User: Which surface does this antibody Fv cover on its target, a DUF3253 domain-containing protein from Alphaproteobacteria?

Target: MNVRRVILDLLARRPAGGTLCPSEVARVLADQSGAPSEWRAQMTPVHQAIDQMAADGEVGLSWKGRDLAVRSGPYRIRSPR

Starting design: VH: EVQLVESGGGLVQPGRSLRLSCTASGFTFSSGFMSWVRQAPGKGLEWVAEILGVRKTPHTEYAESVKGRFTISRDDSKSIVYLQMNSLRTEDTALYYCTRLSRLYRAGRTGFYYGMDVWGKGTTVTVSS VL: DIQMTQSPSSVSASVGDRVTITCRASQSIIKNLNWYQQKPGKAPKLLIYAASSLHSGVPSRFSGSGSGTDFTLTISSLQPEDFASYFCQQLYWNPYTFGGGTKVEME

This is the structural model for those sequences.
């Protein structure tokens, strides 16, 4: 899935310990789809991909520097520990 | 100056194993996707596997035809990507290319696309009785 | 899997001809289509990405168009070094499927 590849790619280019905002992913996907102004429509696919990737151990979630076990509100995406 | 050099190909009998190596130079190896693509004699191109791997648990994906038999891995300290090929079959006979999947940008846009912009010369694997 | 159907499988042409190659995806890939050139005995080279963007160093006689499912590679005036095989590839969804190729041969 293209969403998963973009998430992993954006994370890989962050400094060690860096995190990724889900809207950054959505904006890349929207531009790739030819509709950059409609990036909010990509947020649901991003959240769904993140839920699956977190369950599979491919990413971690955090908010304000604290790890989250599951997504239930604001979050940032981080590399797995 | 970006280069990918494959090695480890050869002639083997069905059921045997080979390990291919791809040595990378001239770019930041640790932050990108690397792939294997194969081409059977006189045939088209077939994607085989990819790895994104600066983490303890690198992301890997496989073509269905090789899943469970082939393993892609990397050693970032040596800038090498490996393809471990087990339980080889005659249909695995091909020229195996190592490729880099890169972000490619368009002017005035914030998003990016992917492309296999660097290819090695390939290493030949022949599986025959 | 997204099937990529490329046509024609071969074309005979002369230097100076306009050559058009088509690629059709079994489902929309938006603009996630690349074109590659492969000369005999050599690795593929990236020509065009994002359906229509020329990769660095590719001559302007190459152009790409399309979006969704239907894509075209055009060589506006064929040169001797353009006799080669051409492959499309989708990078929208794995497996990252290639078209079957088009061999451009000297008439």
């Amino acid at each position: 899935m293209n969403v998963r590849r973009v998430i992993l790619d954006l994370l890989a280019r962050r400094p060690a310990g860096g995190t990724l905002c889900p809207s950054e992913v959505a904006r890349v996907l929207a531009d790739q789809s030819g509709a950059p102004s409609e990036w909010r429509a990509q947020m649901t696919p991003v959240h769904q991909a993140i839920d699956q990737m977190a369950a599979d151990g491919e990413v971690g979630l955090s908010w304000k520097g604290r790890d989250l076990a599951v997504r239930s509100g604001p979050y940032r995406i981080r590399s797995p520990r | 100056e970006v280069q990918l050099v494959e090695s480890g190909g050869g002639l083997v009998q069905p059921g045997r194993s080979l390990r291919l190596s791809c040595t990378a130079s001239g770019f930041t190896f640790s932050s990108g996707f690397m792939s294997w693509v194969r081409q059977a004699p006189g045939k088209g191109l077939e994607w085989v596997a990819e790895i994104l791997g600066v983490r303890k648990t690198p992301h890997t994906e496989y073509a269905e035809s090789v899943k469970g038999r082939f393993t892609i891995s990397r050693d970032d300290s040596k800038s090498i990507v490996y393809l471990q090929m087990n339980s080889l079959r005659t249909e695995d006979t091909a020229l195996y290319y190592c490729t880099r999947l890169s972000r490619l940008y368009r002017a005035g846009r914030t998003g990016f696309y992917y492309g296999m912009d660097v290819w090695g010369k390939g290493t030949t694997v022949t599986v025959s009785s | 899997d997204i099937q990529m159907t490329q046509s024609p499988s071969s074309v005979s042409a002369s230097v100076g001809d306009r050559v058009t190659i088509t690629c059709r995806a079994s489902q929309s890939i938006i603009k996630n289509l690349n074109w590659y050139q492969q000369k005999p005995g050599k690795a593929p080279k990236l020509l065009i990405y994002a359906a229509s963007s020329l990769h660095s160093g590719v001559p302007s006689r190459f152009s790409g168009s399309g979006s969704g499912t239907d894509f075209t590679l055009t060589i506006s005036s064929l040169q001797p070094e353009d006799f080669a095989s051409y492959f499309c590839q989708q990078l929208y969804w794995n497996p990252y499927t290639f078209g079957g190729g088009t061999k451009v041969e000297m008439e």

Advisor: It covers the N-terminus and two helical stretches, one bearing R4, R5, L8, D9, A12 and R13, the other V28, D31, Q32 and S33. Target residues have no prefix here, while H: and L: mark the binder's heavy and light chains, each numbered sequentially. All structures and all effects on binding are computed, not measured.

User: What does H:F33I do in CDR-H1?

Advisor: Predicted affinity holds steady, so the start remains the running best. Isoleucine rests against R5 and D9 as phenylalanine does, suggesting that this contact does not require a ring. Elsewhere, H:R109 loses its hydrogen bond to the D31 backbone.

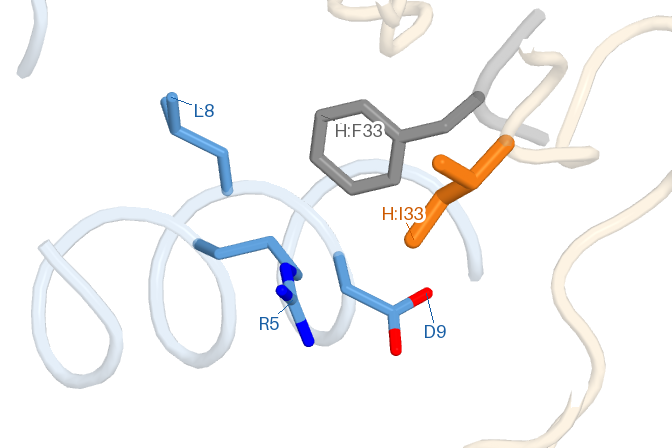
H:F33I beside R5, L8 and D9, with the old side chain gray, the new one orange and target residues blue. These views use one predicted model apiece and draw its polar contacts as dashes; the text follows the consensus of the predictions, so the two can differ.

User: And L:W93S in CDR-L3?

Advisor: Predicted affinity rises, and this design becomes the running best. Tryptophan lies against M1, whereas serine has no lasting contact with the target. A small polar residue may suit this spot better than a bulky hydrophobic one, even at the cost of a contact.

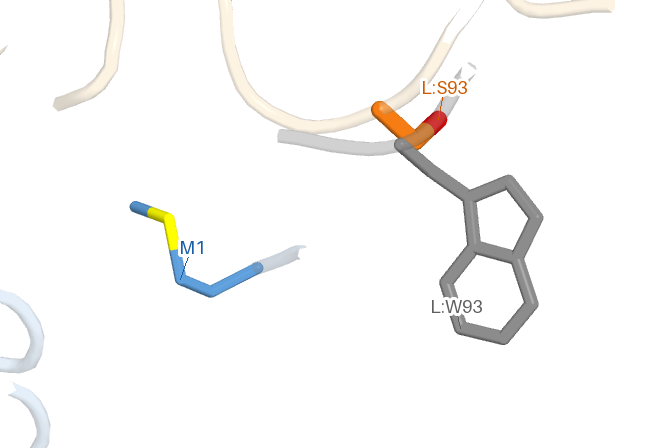
L:W93S with the target's M1.

User: What about L:I30Y in CDR-L1?

Advisor: It raises predicted affinity and is carried forward. Both side chains lean on S33, but the surroundings change. L:N32 gains a hydrogen bond to the Q32 backbone, H:Y113 switches its bond from that backbone to D31's, and H:R109 loses its packing and salt bridge with D31. The larger ring may help by resettling the loops around this helix.

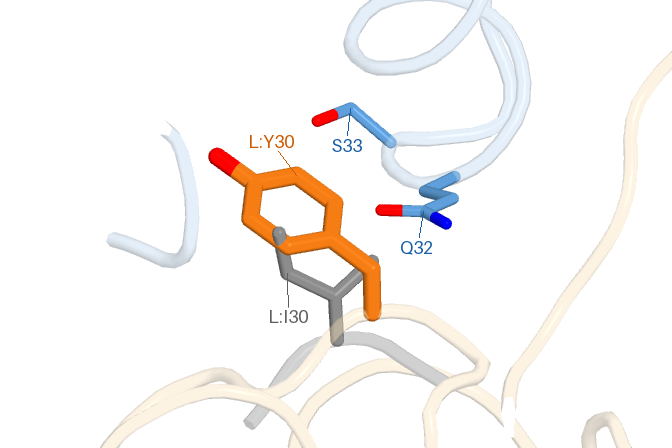
L:I30Y alongside Q32 and S33.

User: How does H:S31D fare in CDR-H1?

Advisor: Predicted affinity is about the same, and serine stays. It only grazes A12 and R13, and aspartate only grazes R13. The new negative charge forms no salt bridge with that arginine, perhaps because it sits too far out.

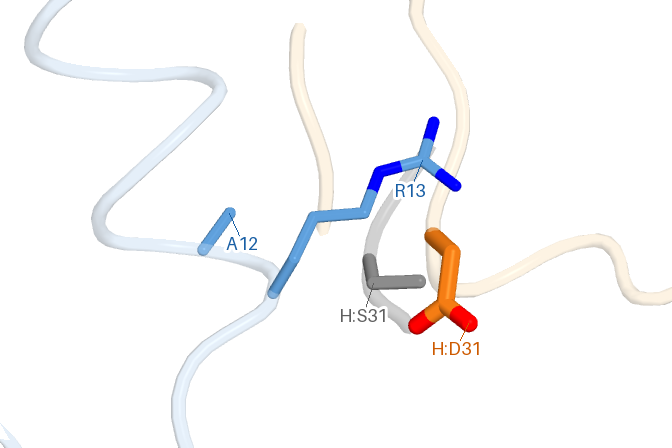
H:S31D with A12 and R13.

User: What happens with L:S93V?

Advisor: Predicted affinity falls sharply, so the running best keeps serine. Valine presses against M1, which serine merely brushes. Tryptophan also makes that contact and also trails serine, so hydrophobic packing on M1 from this position appears unfavorable.

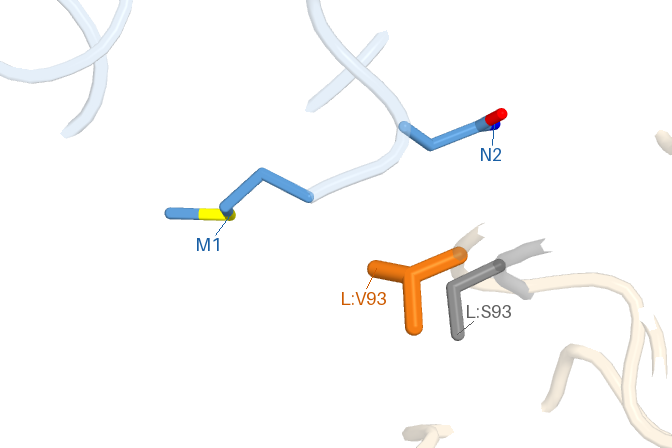
L:S93V near M1 and N2.

User: And H:F33Y?

Advisor: This design falls in predicted affinity and is set aside. Tyrosine keeps the packing on R5 and D9 and adds a hydrogen bond to the R5 backbone, while H:R55 gains contact with A16. Since phenylalanine and isoleucine perform alike, the site may prefer nonpolar groups: stripping water from a hydroxyl can cost more than its new bond repays.

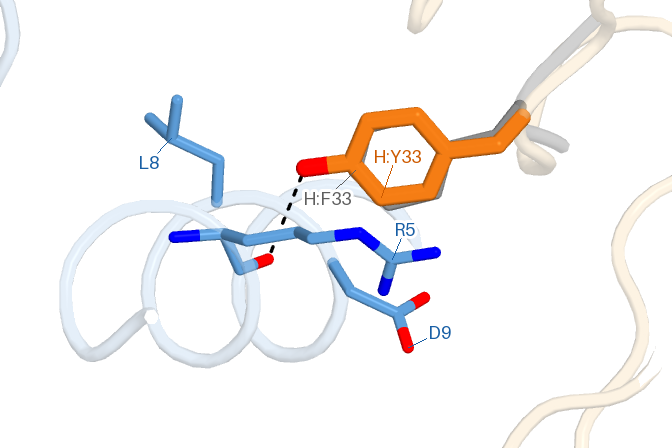
H:F33Y beside R5, L8 and D9.

User: What does H:G53Q do in CDR-H2?

Advisor: Predicted affinity rises, giving a new running best. Glycine has no stable target contact, and glutamine just skims A12. However, neighboring H:V54 now meets L11, while H:F112 loses contact with L10. The benefit may be indirect, with the replacement of flexible glycine favoring a loop shape that fits the helix's hydrophobic patch.

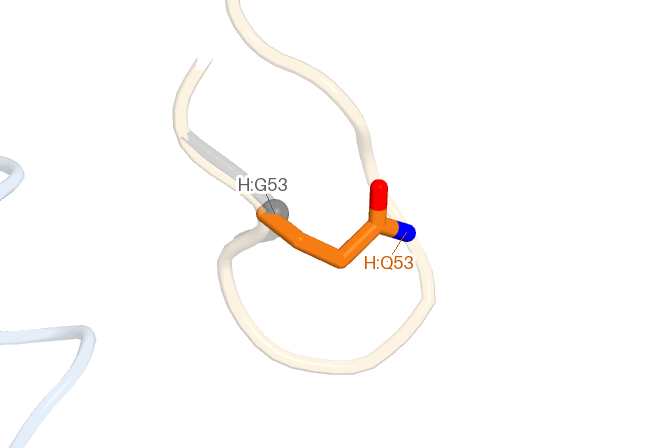
The H:G53Q site, with no target residue close enough to show.

User: How about H:Y113F in CDR-H3?

Advisor: There is little change in predicted affinity, and tyrosine is retained. Phenylalanine gives up the hydrogen bond to the D31 backbone but still lies against Q32, so the hydroxyl seems dispensable.

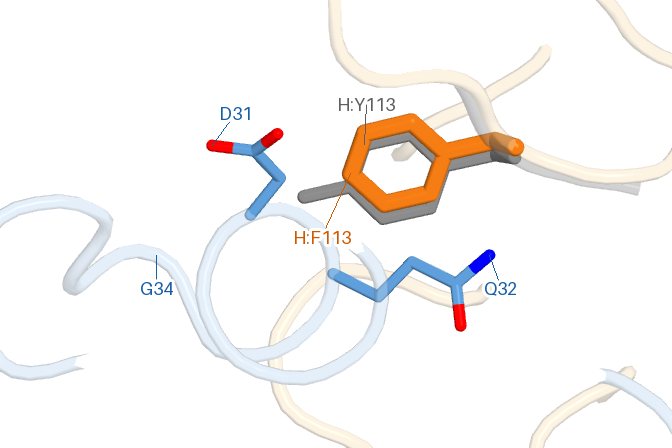
H:Y113F with D31, Q32 and G34.

User: And H:L101Q, in the same loop?

Advisor: Predicted affinity stays level, so the edit is not kept. Glutamine hydrogen-bonds to R5, which leucine hardly reaches. H:R106 gains a salt bridge with D31 and H:F112 regains L10, but H:Y114 loses its packing on R5 and L:Y96 its bond to N2. These gains and losses may cancel.

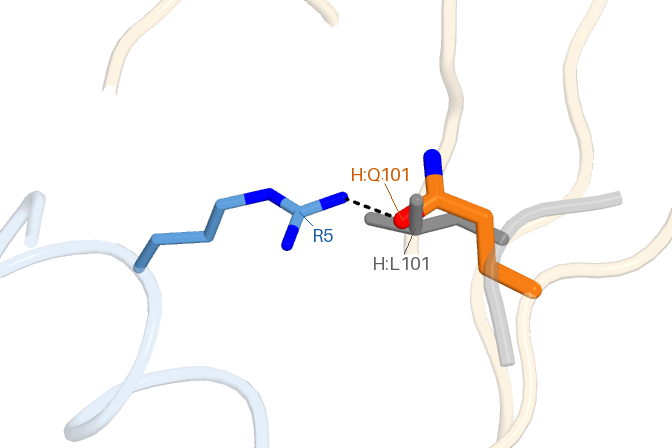
H:L101Q next to R5.

User: What comes of L:Y30F?

Advisor: The design roughly matches the running best in predicted affinity, and tyrosine stays. Either ring sits against S33, which suggests that tyrosine's advantage over isoleucine comes from its ring rather than its hydroxyl.

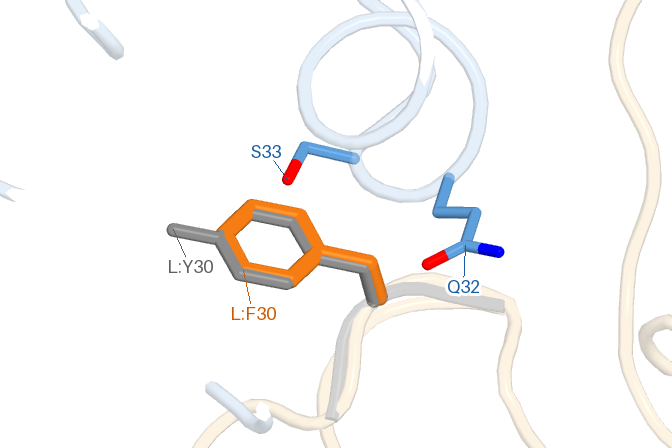
L:Y30F alongside Q32 and S33.

User: What about H:G108S in CDR-H3?

Advisor: Predicted affinity is essentially unchanged, and glycine remains. Neither residue makes a persistent target contact, consistent with a position that contributes little directly.

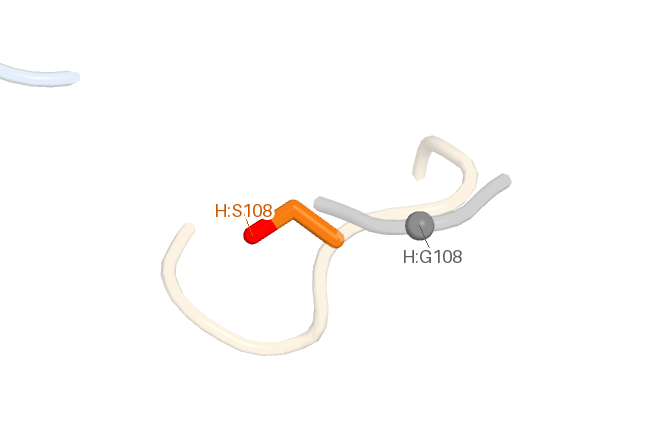
The H:G108S site, with no target residue near enough to draw.

User: How does H:Y114R fare, further along that loop?

Advisor: It brings a large fall in predicted affinity and is dropped. Tyrosine packs against R5 and D9 and hydrogen-bonds to D9. Arginine forms a salt bridge with D9 and a bond to the R5 backbone, but puts positive charge beside the positive R5. That repulsion, the missing ring and a lost bond from L:Y96 to N2 plausibly outweigh the new contacts.

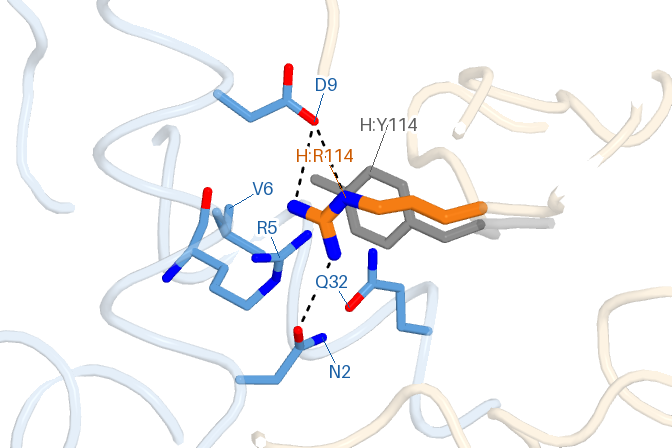
H:Y114R among N2, R5, V6, D9 and Q32.

User: And H:Y114Q?

Advisor: Predicted affinity again falls steeply, so tyrosine stays. Glutamine hydrogen-bonds to R5 but loses the ring's packing and the bond to D9, and L:N32 loses its bond to Q32. With either replacement, H:R109 pairs with D31 and H:F112 touches D9, without making up the loss. Because glutamine is neutral, the likelier shared cause is losing tyrosine's fit across R5 and D9.

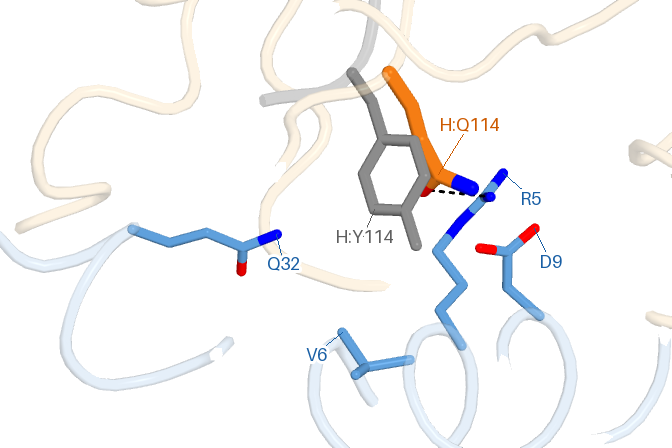
H:Y114Q among R5, V6, D9 and Q32.

User: What does L:N94E do in CDR-L3?

Advisor: Predicted affinity falls, leaving the running best as it is. Asparagine lightly touches N2 and R5, while glutamate holds no steady contact despite R5's opposite charge. Its length or charge may fit poorly, though such faint contacts do not settle the cause.

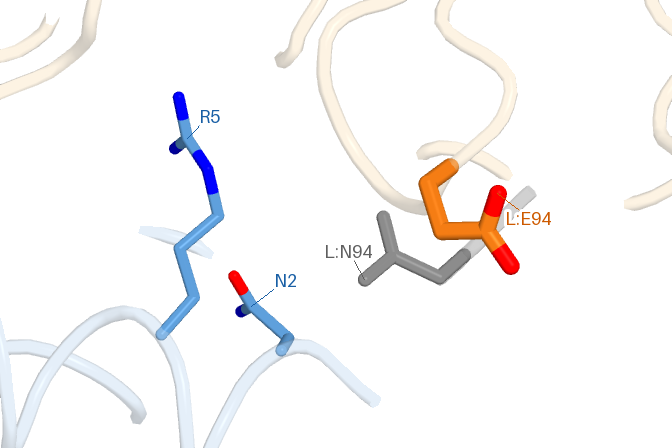
L:N94E with N2 and R5.

User: And L:Y96P, in the same loop?

Advisor: Predicted affinity rises, and this design takes over as the running best. Tyrosine hydrogen-bonds to N2 and R5 and rests against R5, whereas proline only grazes R5. In exchange, L:N94 bonds to N2, H:L101 packs against R5, and the H:T60 backbone bonds to R4. The smaller, more rigid proline may let these residues settle closer to the target.

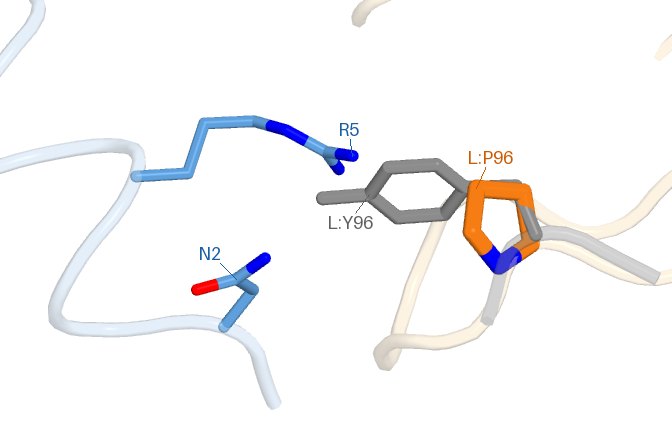
L:Y96P with N2 and R5.

User: Which design ranks highest overall?

Advisor: The one combining L:W93S, L:I30Y, H:G53Q and L:Y96P. Its predicted affinity is far above the start's, and its interface is modelled with confidence.

Final design: VH: EVQLVESGGGLVQPGRSLRLSCTASGFTFSSGFMSWVRQAPGKGLEWVAEILQVRKTPHTEYAESVKGRFTISRDDSKSIVYLQMNSLRTEDTALYYCTRLSRLYRAGRTGFYYGMDVWGKGTTVTVSS VL: DIQMTQSPSSVSASVGDRVTITCRASQSIYKNLNWYQQKPGKAPKLLIYAASSLHSGVPSRFSGSGSGTDFTLTISSLQPEDFASYFCQQLYSNPPTFGGGTKVEME

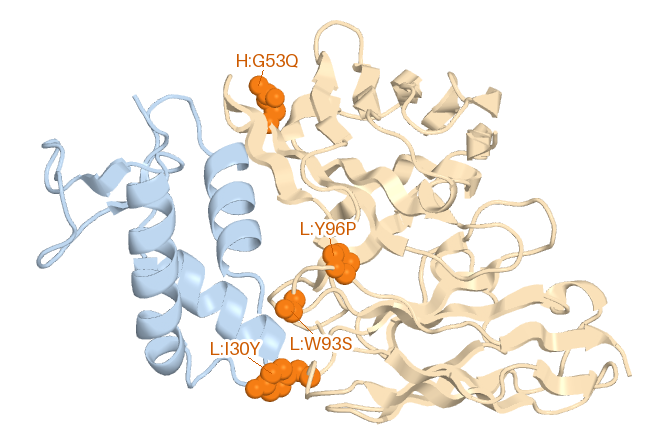
The whole final complex, with the target pale blue, the binder pale orange and side chains that differ from the start as orange spheres.

User: What does this target want from a binder?

Advisor: The predictions favor tyrosine at H:114 and a nonpolar side chain at H:33, both lying across R5 and D9. Around them in the final model, H:E50, H:E61 and H:R103 pair with R5, R4 and D9 respectively, while H:L52 and H:V54 cover the patch formed by L8, L11 and A12, though no edit tests these binder residues. On the other helix, an aromatic ring suits L:30 against S33, and either tyrosine or phenylalanine serves at H:113 against Q32.

They also favor residues that may help their neighbors fit, namely glutamine at H:53 and proline at L:96, along with a small serine at L:93 and asparagine at L:94, which bonds to N2 and R5 in the final model. They argue against valine or tryptophan at L:93, glutamate at L:94, tyrosine at H:33, and arginine or glutamine at H:114. An extra contact alone is a poor guide to predicted affinity on this surface.